The surface covered by this nanobody lay on an ArsR/SmtB family transcription factor from Sphingomonadales. Part of it was helical, with a tryptophan, an isoleucine and several alanines set among charged side chains. The rest consisted mainly of strands rich in polar residues.

Target sequence: MMETKWLIEAASAIAQSTRMRVVESLAAEGPAGLPAGELAALVGTPPNTMSTHLAILARAGMVASDREGKVVRYRLLPDILRAMAEQLTSIADAAVVVTSDLSKAVPAV

Starting nanobody sequence: QVQLQESGGGLVQPGGSLRLSCAASGSTSDIYSMGWYRQPPGKQREWVATILESGGPIYADSVKGRFAISRDNAKNTVYLQMNDLKPEDTAVYYCNANTPDGESWGQGTQVTVSS

Here is the predicted structure of the unmutated complex.
């Protein structure tokens, strides 16, 4: 039951243009990440709106923050993205598998 | 600030089981996720499993089907049930919590799988 809920949350978290640009920007920065203010400027969104986007990404397990004095720095957590890609690949692979168990076939007559 | 305390590590034979616990204390009102990482001897720390606030468990491929992560939100505790343990599961296991104030890490607990 809970096995697909995280995938829906992850997909929902990146199914928005600003959040996708944040993910791409943080990926380009690597492990160092970026301050929230620099992210807002880079992506071209108001700081209060950026805070909402970052919280959505964080709740989906896609970013982590680190406080450096008054500055909050964000970095991408690639593990959830990797897990998402693996699950989507598995779903696609299942769609091309031919069942060998003819006992499950619905009789024509 | 969140403090994390792991427990449940030890020595086990291949094929055996262990259950790790990680209790969170301090400023625990808003924990986005908790999870487990491990550091094998002489290797970099690697992700094992994460559980989101919503209860969605997520696993690394290497442990999928053998490990189960669960979370008791009322106790702010995460568990890692480890079954069918293999020598390559030998590592220091670290608990992790992700909060609005940043990441927190436990001190680690040793798991040794030896024939």
């Amino acid at each position: 039951m809970m096995e697909t809920k995280w995938l829906i949350e992850a997909a929902s978290a990146i199914a928005q243009s600003t959040r996708m640009r944040v993910v791409e920007s943080l990926a380009a920065e690597g492990p160092a990440g970026l301050p929230a203010g620099e992210l807002a400027a880079l992506v071209g969104t108001p700081p209060n709106t950026m805070s909402t986007h970052l919280a959505i990404l964080a709740r989906a397990g896609m970013v982590a923050s680190d406080r450096e004095g008054k500055v909050v720095r964000y970095r991408l957590l690639p593990d959830i993205l990797r897990a998402m890609a693996e699950q989507l690949t598995s779903i696609a692979d299942a769609a091309v598998v031919v069942t060998s168990d003819l006992s499950k076939a619905v009789p024509a007559v | 600030q969140v403090q994390l305390q792991e427990s449940g590590g030890g020595l086990v034979q291949p094929g055996g089981s262990l259950r790790l616990s990680c209790a969170a204390s301090g400023s625990t009102s808003d924990i986005y996720s908790m999870g487990w990482y491990r550091q094998p001897p002489g290797k970099q720390r690697e992700w094992v499993a994460t559980i989101l606030e919503s209860g969605g468990p997520i696993y690394a491929d290497s442990v999928k089907g053998r490990f189960a992560i669960s979370r008791d939100n009322a106790k702010n505790t995460v568990y890692l049930q480890m079954n069918d343990l293999k020598p390559e599961d030998t590592a220091v296991y670290y608990c992790n919590a992700n909060t609005p104030d940043g990441e927190s890490w436990g001190q680690g607990t040793q798991v040794t799988v030896s024939s």

At the outset, the binder's CDR1 met target A58 and R59, its CDR2 lay around target W6, E9, A60 and I80, and its CDR3 reached target S65 and R75. Framework residue W47 of the binder rested on target D79 and A83.

All complexes described here were computed, and every binding outcome was predicted from them rather than measured. Each trial placed mutations in the template, meaning the best binder so far. Residues are numbered sequentially along each chain, not by an antibody scheme.

## Trial 1: S54N+I58L

In CDR2, S54 hydrogen-bonded to target E9, while I58 lay against target W6 and I80. Replacing both was predicted to be strongly deleterious. The variant had no reliable placement on the target, so neither mutation could be singled out.

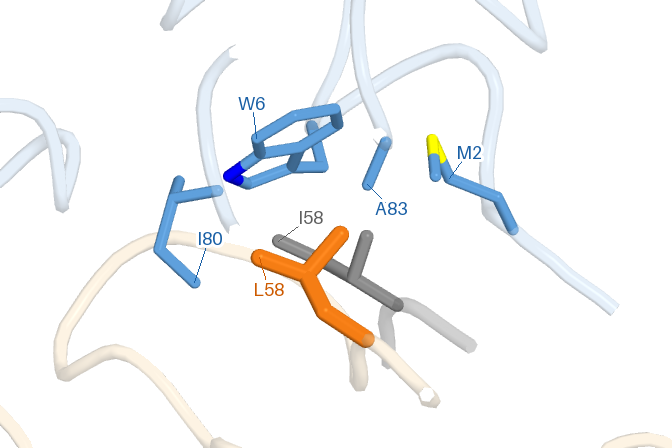
Binder mutation I58L, with the old side chain in gray, the new one in orange, and target M2, W6, I80 and A83 in blue. Here and below, any dashes link polar atoms that lie close in one sampled model; the text counts only contacts that most of the models share.

## Trial 2: G56S

G56, also in CDR2, only grazed target M2 and W6. With serine there, the design ranked better and became the template. S56 rested on target W6 and hydrogen-bonded to target E9, and binder W47 gained contact with target I80. A short hydroxyl side chain probably suited this spot because it could reach the carboxylate without crowding the indole ring.

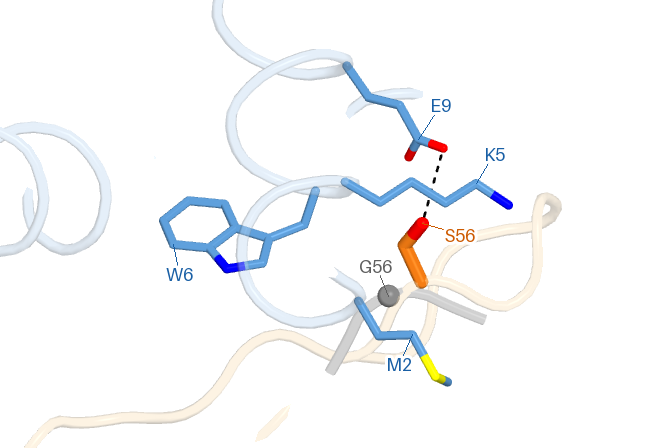
G56S beside target M2, K5, W6 and E9.

## Trial 3: S54G+G102I

Binder S54 bonded to target E9, and the backbone of G102 in CDR3 bonded to target S65. The modelled interface deteriorated sharply. Both hydrogen bonds vanished, leaving G54 brushing target K5 and I102 brushing target S65 and D66. A new backbone bond between binder D101 and target R67 apparently could not repay these losses.

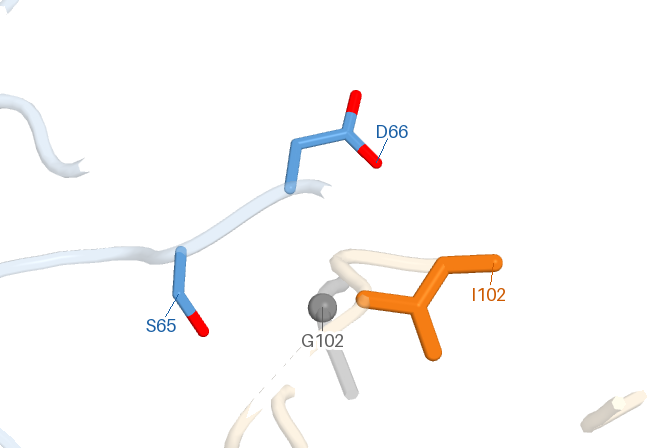
G102I with target S65 and D66.

## Trial 4: S56M+E103R

Binder S56 engaged target W6 and E9. E103 in CDR3 touched target A64, paired its backbone with target S65 and formed a salt bridge with target R75. The double mutation was expected to hurt.

M56 lay against target K5 and W6, but neither it nor binder S54 bonded to target E9. R103 kept the other contacts of its position while switching its salt bridge to target D66. Although binder Y32 and D101 gained contacts, the lost bonds to target E9 may have mattered more.

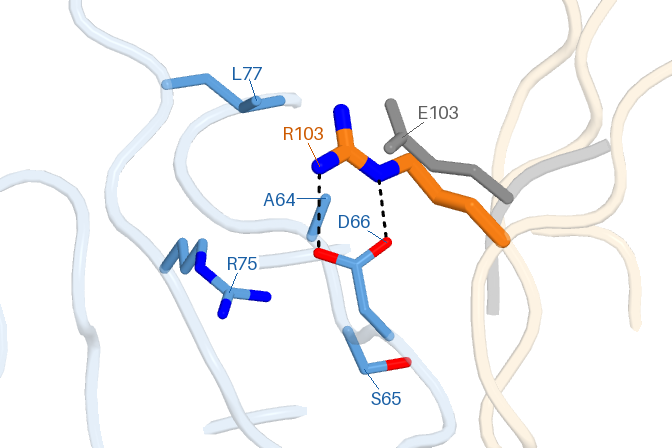
E103R among target A64, S65, D66, R75 and L77.

## Trial 5: L52I+N98G

L52 in CDR2 sat on target A60, and N98 in CDR3 scarcely reached target A64 and L77. This pair ranked far worse than the template. I52 still met target A60, but G98 made no lasting contact, and binder P100 lost its backbone bond to target S65. Glycine may have loosened CDR3, or the branching of isoleucine may have fitted poorly.

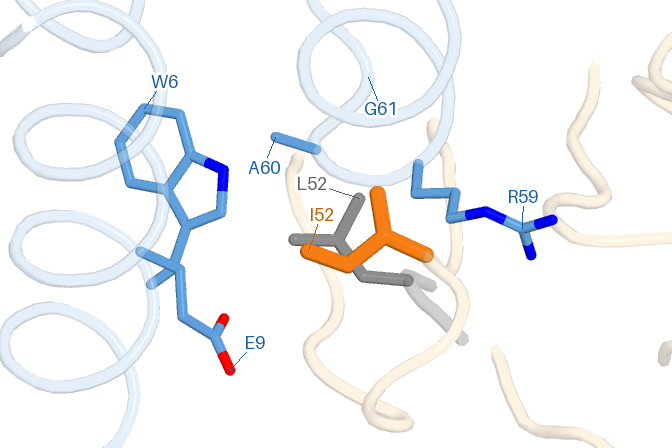
L52I near target W6, E9, R59, A60 and G61.

## Trial 6: L52Y+S54L

These mutations enlarged L52, which contacted target A60, and S54, which bonded to target E9. They were expected to hurt badly, and no dependable binding geometry emerged. A leucine side chain cannot donate a hydrogen bond, and tyrosine may have been too bulky, but neither explanation could be checked against contacts.

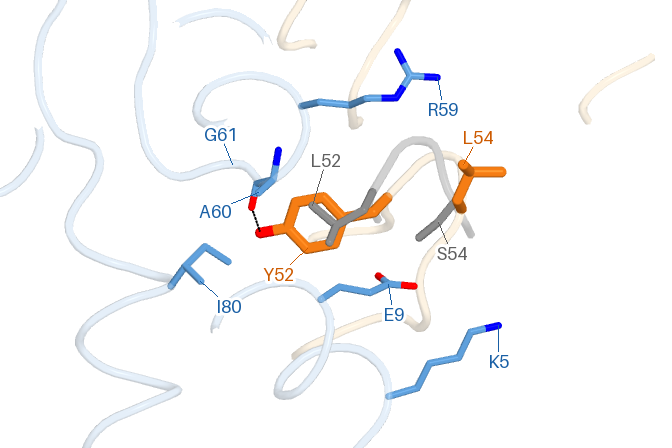
L52Y+S54L with target K5, E9, R59, A60, G61 and I80.

## Trial 7: G102H+E103I

Binder G102 and E103 both bonded to target S65 through their backbones, and the glutamate also met target A64 and R75. The substitutions were predicted to be neutral, and the template was retained.

H102 paired with the backbone of target S65, whereas I103 kept only the contact with target A64. Binder D101 gained packing and a backbone bond with target R67, which perhaps offset the missing salt bridge.

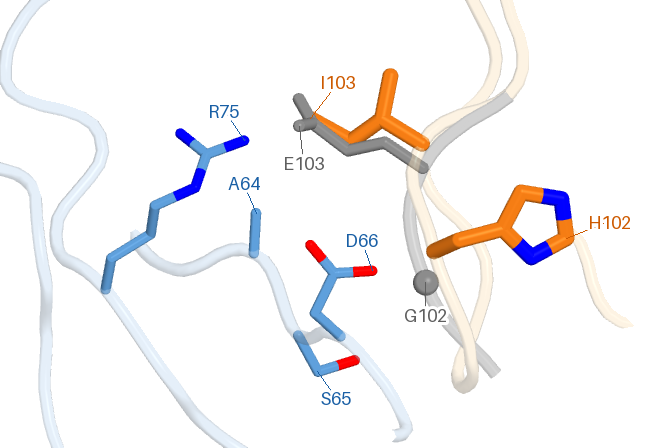
G102H+E103I alongside target A64, S65, D66 and R75.

## Trial 8: P57R+T99Q

P57 in CDR2 lightly touched target W6, as T99 in CDR3 did target S65. The modelled interface improved, and both mutations entered the template.

R57 remained marginal, but the backbone of Q99 bonded to target S65. Further backbone bonds appeared from binder S54 to target K5 and from binder D101 to target R67. The benefit plausibly came from better loop positioning, though it could not be assigned to either mutation alone.

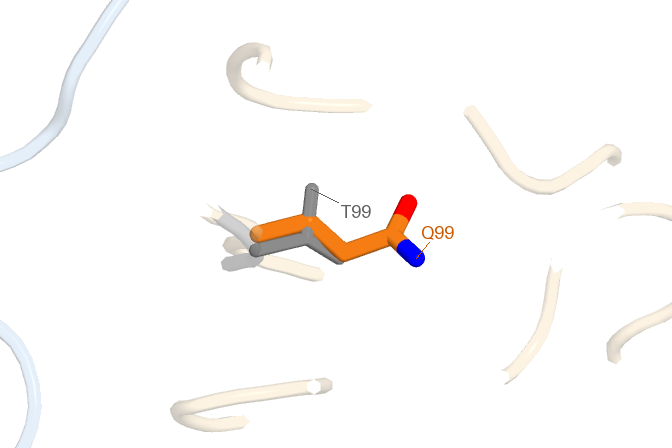
T99Q, with no target residue near enough to be drawn.

## Trial 9: S56R

Arginine replaced the serine that lay on target W6 and bonded to target E9. The design ranked far worse and could not be placed with confidence. Although arginine can pair with glutamate, its length probably exceeded the room available here.

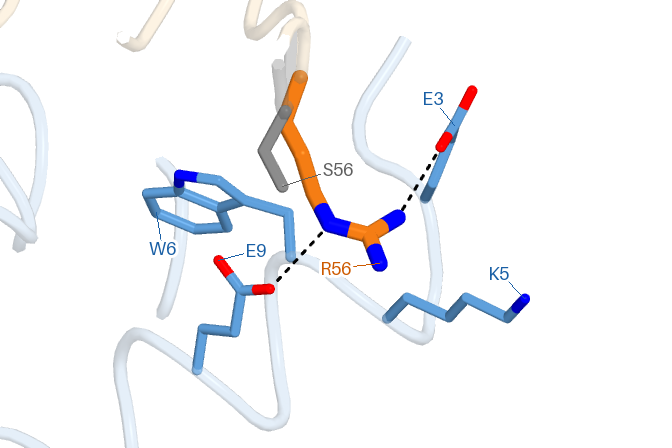
S56R beside target E3, K5, W6 and E9.

## Trial 10: N98I

Binder N98 made only glancing contact with target A64 and L77. Isoleucine ranked about the same and was not adopted. It merely skimmed target V63 and L77, presumably burying little nonpolar surface. Binder Q99 and E103 lost their backbone bonds to target S65, and the contacts did not explain why this cost so little.

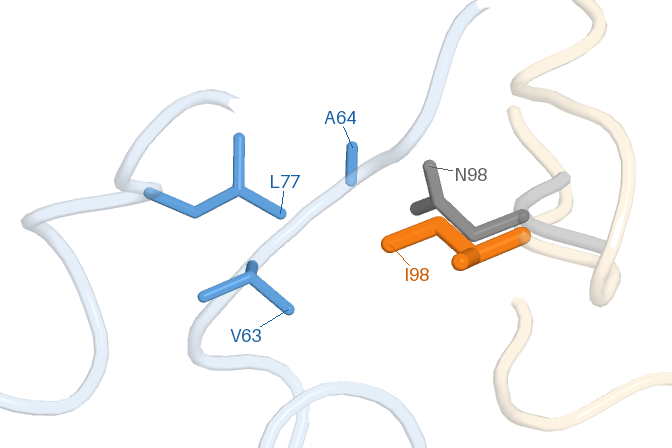
N98I near target V63, A64 and L77.

## Trial 11: S54A+P100S

Binder S54 now bonded to both K5 and E9 of the target, and the backbone of binder P100 bonded to target S65. Mutating the two was predicted to be deleterious. A54 and S100 made only faint contacts, and binder D101 lost its backbone bond to target R67. Removing the hydroxyl at one site and the rigid proline ring at the other could each have contributed.

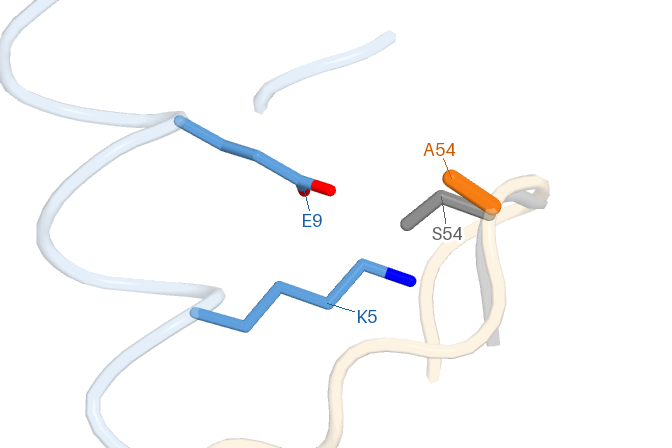
S54A with target K5 and E9.

## Trial 12: S56H

Histidine took the place of S56, the partner of target W6 and E9. The modelled interface deteriorated greatly. H56 packed against target W6 and hydrogen-bonded to it, but no longer bonded to target E9.

The whole binder shifted. Its W47 left target I80 and A83, its L52 left target A60, and its K64 formed a salt bridge with target E86. Accommodating the ring seemed to have cost much of the nonpolar packing.

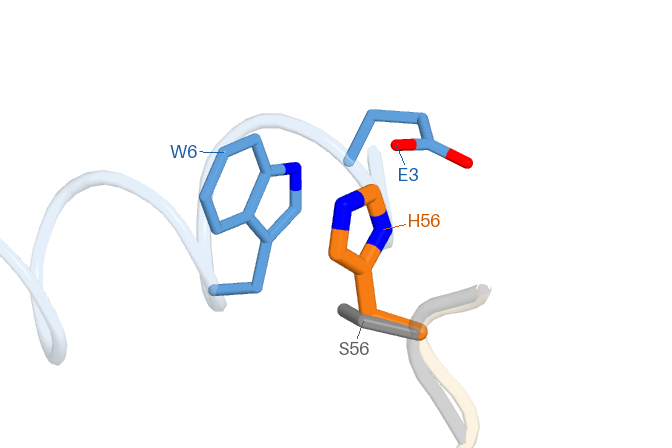
S56H near target E3 and W6, with the old binder laid onto the new pose.

## Trial 13: P100Y

Binder P100 contributed a backbone bond to target S65. Tyrosine was expected neither to help nor to hurt, so the template stood. Y100 preserved that bond and added packing on target V72. Backbone pairing with target S65 passed from binder E103 to G102, and contact with target A64 was lost, suggesting a roughly even exchange.

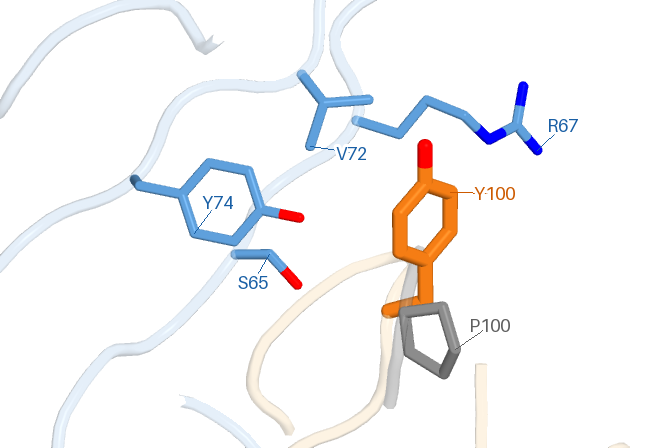
P100Y among target S65, R67, V72 and Y74.

## Trial 14: L52Y+P100E

In the template, L52 rested on target A60 and P100 bonded to target S65. The variant ranked far worse, with no trustworthy pose to inspect. It shared L52Y with trial 6, which cast suspicion on the tyrosine, although a second mutation was present each time.

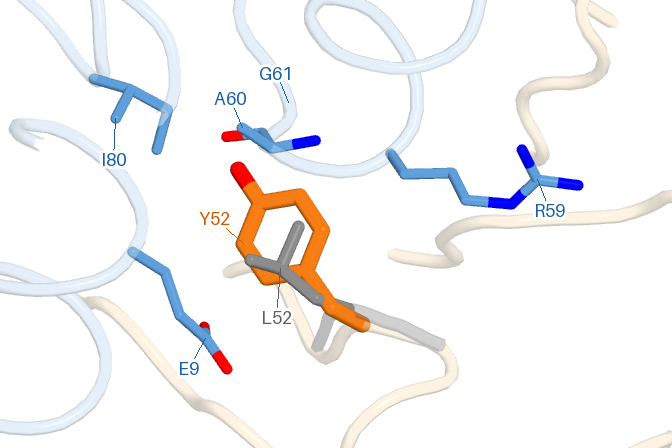
L52Y near target E9, R59, A60, G61 and I80, with the variant laid onto the earlier design's pose.

## Trial 15: L52F+I58L

Binder L52 covered target A60, and binder I58 covered target W6 and I80. Together the mutations were predicted to be highly deleterious. L58 kept the same partners, but F52 met target W6 and G61 instead.

The bonds from binder S54 to target K5 and from binder S56 to target E9 disappeared, as did the contact of binder W47 with target A83. Reshaping these nonpolar side chains probably disturbed the fit of their neighbours.

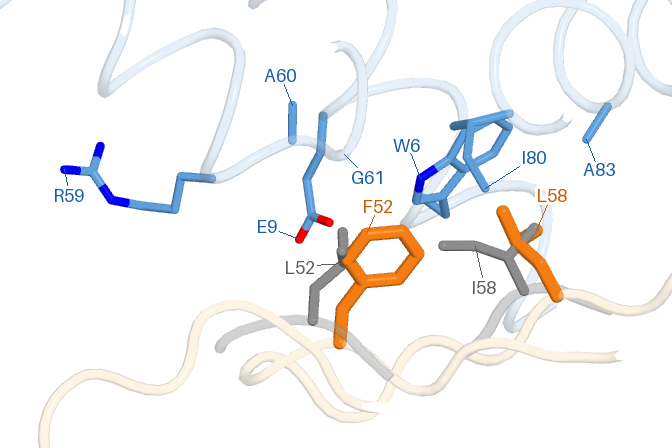
L52F+I58L with target W6, E9, R59, A60, G61, I80 and A83.

## Trial 16: Y32F+L52W

Y32 in CDR1 lay across target A58 and R59, next to the contact between binder L52 and target A60. This combination was expected to hurt severely, and the binder's position became uncertain. Crowding by tryptophan would fit the other aromatic replacements of L52, though the lost tyrosine hydroxyl could also have mattered.

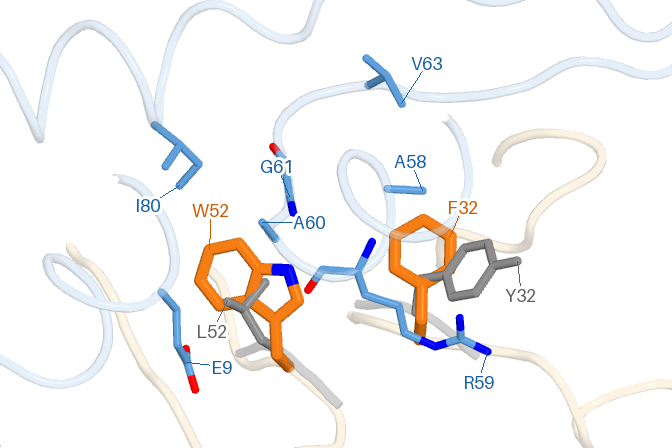
Y32F+L52W near target E9, A58, R59, A60, G61, V63 and I80, with the variant laid onto the earlier design's pose.

## Trial 17: T28V+G102Y

T28 in CDR1 had no persistent contact with the target, and binder G102 by now only grazed target S65 and D66. The pair was predicted to be beneficial and was carried forward.

V28 stayed clear of the interface. Y102 paired with the backbone of target S65 and leaned on target R67, whose flat, charged end suits an aromatic partner. Binder D101 gained a backbone bond to target S65 and packing on target V72, and binder E103 gained a backbone bond to target D66. Binder Q99 and P100 gave up their bonds to target S65. A closer fit of CDR3 was the likely reason for the gain, although neither mutation was tested alone.

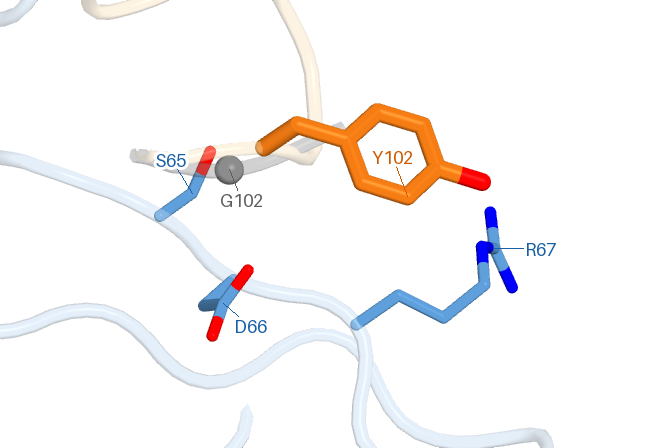
G102Y beside target S65, D66 and R67.

## The resulting design

The best design carried T28V+G56S+P57R+T99Q+G102Y. It ranked far better than the starting nanobody, and its interface was predicted with confidence.

Final sequence: QVQLQESGGGLVQPGGSLRLSCAASGSVSDIYSMGWYRQPPGKQREWVATILESGSRIYADSVKGRFAISRDNAKNTVYLQMNDLKPEDTAVYYCNANQPDYESWGQGTQVTVSS

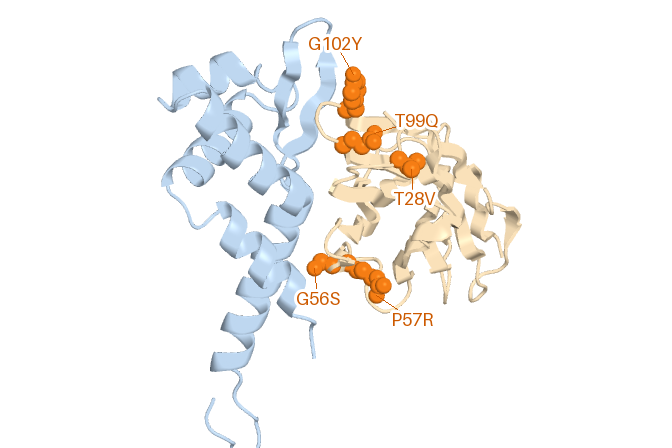
The final complex, with the target in pale blue, the binder in pale orange and the side chains that differ from the start as orange spheres.

## What the predictions favored

On the helices, the predictions favored small hydroxyl side chains at binder positions 54 and 56, both bonding to target E9. The evidence was clearest at 56, where single mutations placed serine above glycine and far above arginine or histidine. Every variant lacking S54 also ranked worse, though each carried a second mutation.

Nonpolar packing surrounded these bonds: binder L52 on target A60, binder I58 on target W6 and I80, binder Y32 on target A58 and R59, and binder W47 on target D79 and A83. All variants altering L52 or I58 ranked far worse, again always as paired mutations.

Along the strands, the favored CDR3 used the backbone of positions 101 to 103 to bond with target S65, D66 and R67. Binder Y102 added aromatic packing, and binder D101 and E103 formed salt bridges with target R67 and R75, respectively. This loop was more tolerant, accepting N98I, P100Y and G102H+E103I with little predicted change.

Overall, the predictions favored a CDR3 lying close along the strand and a compact CDR2 that kept its leucine, isoleucine and two serines. They argued against aromatic rings at binder position 52, bulky side chains at 56, and any loss of the hydrogen bonds to target E9.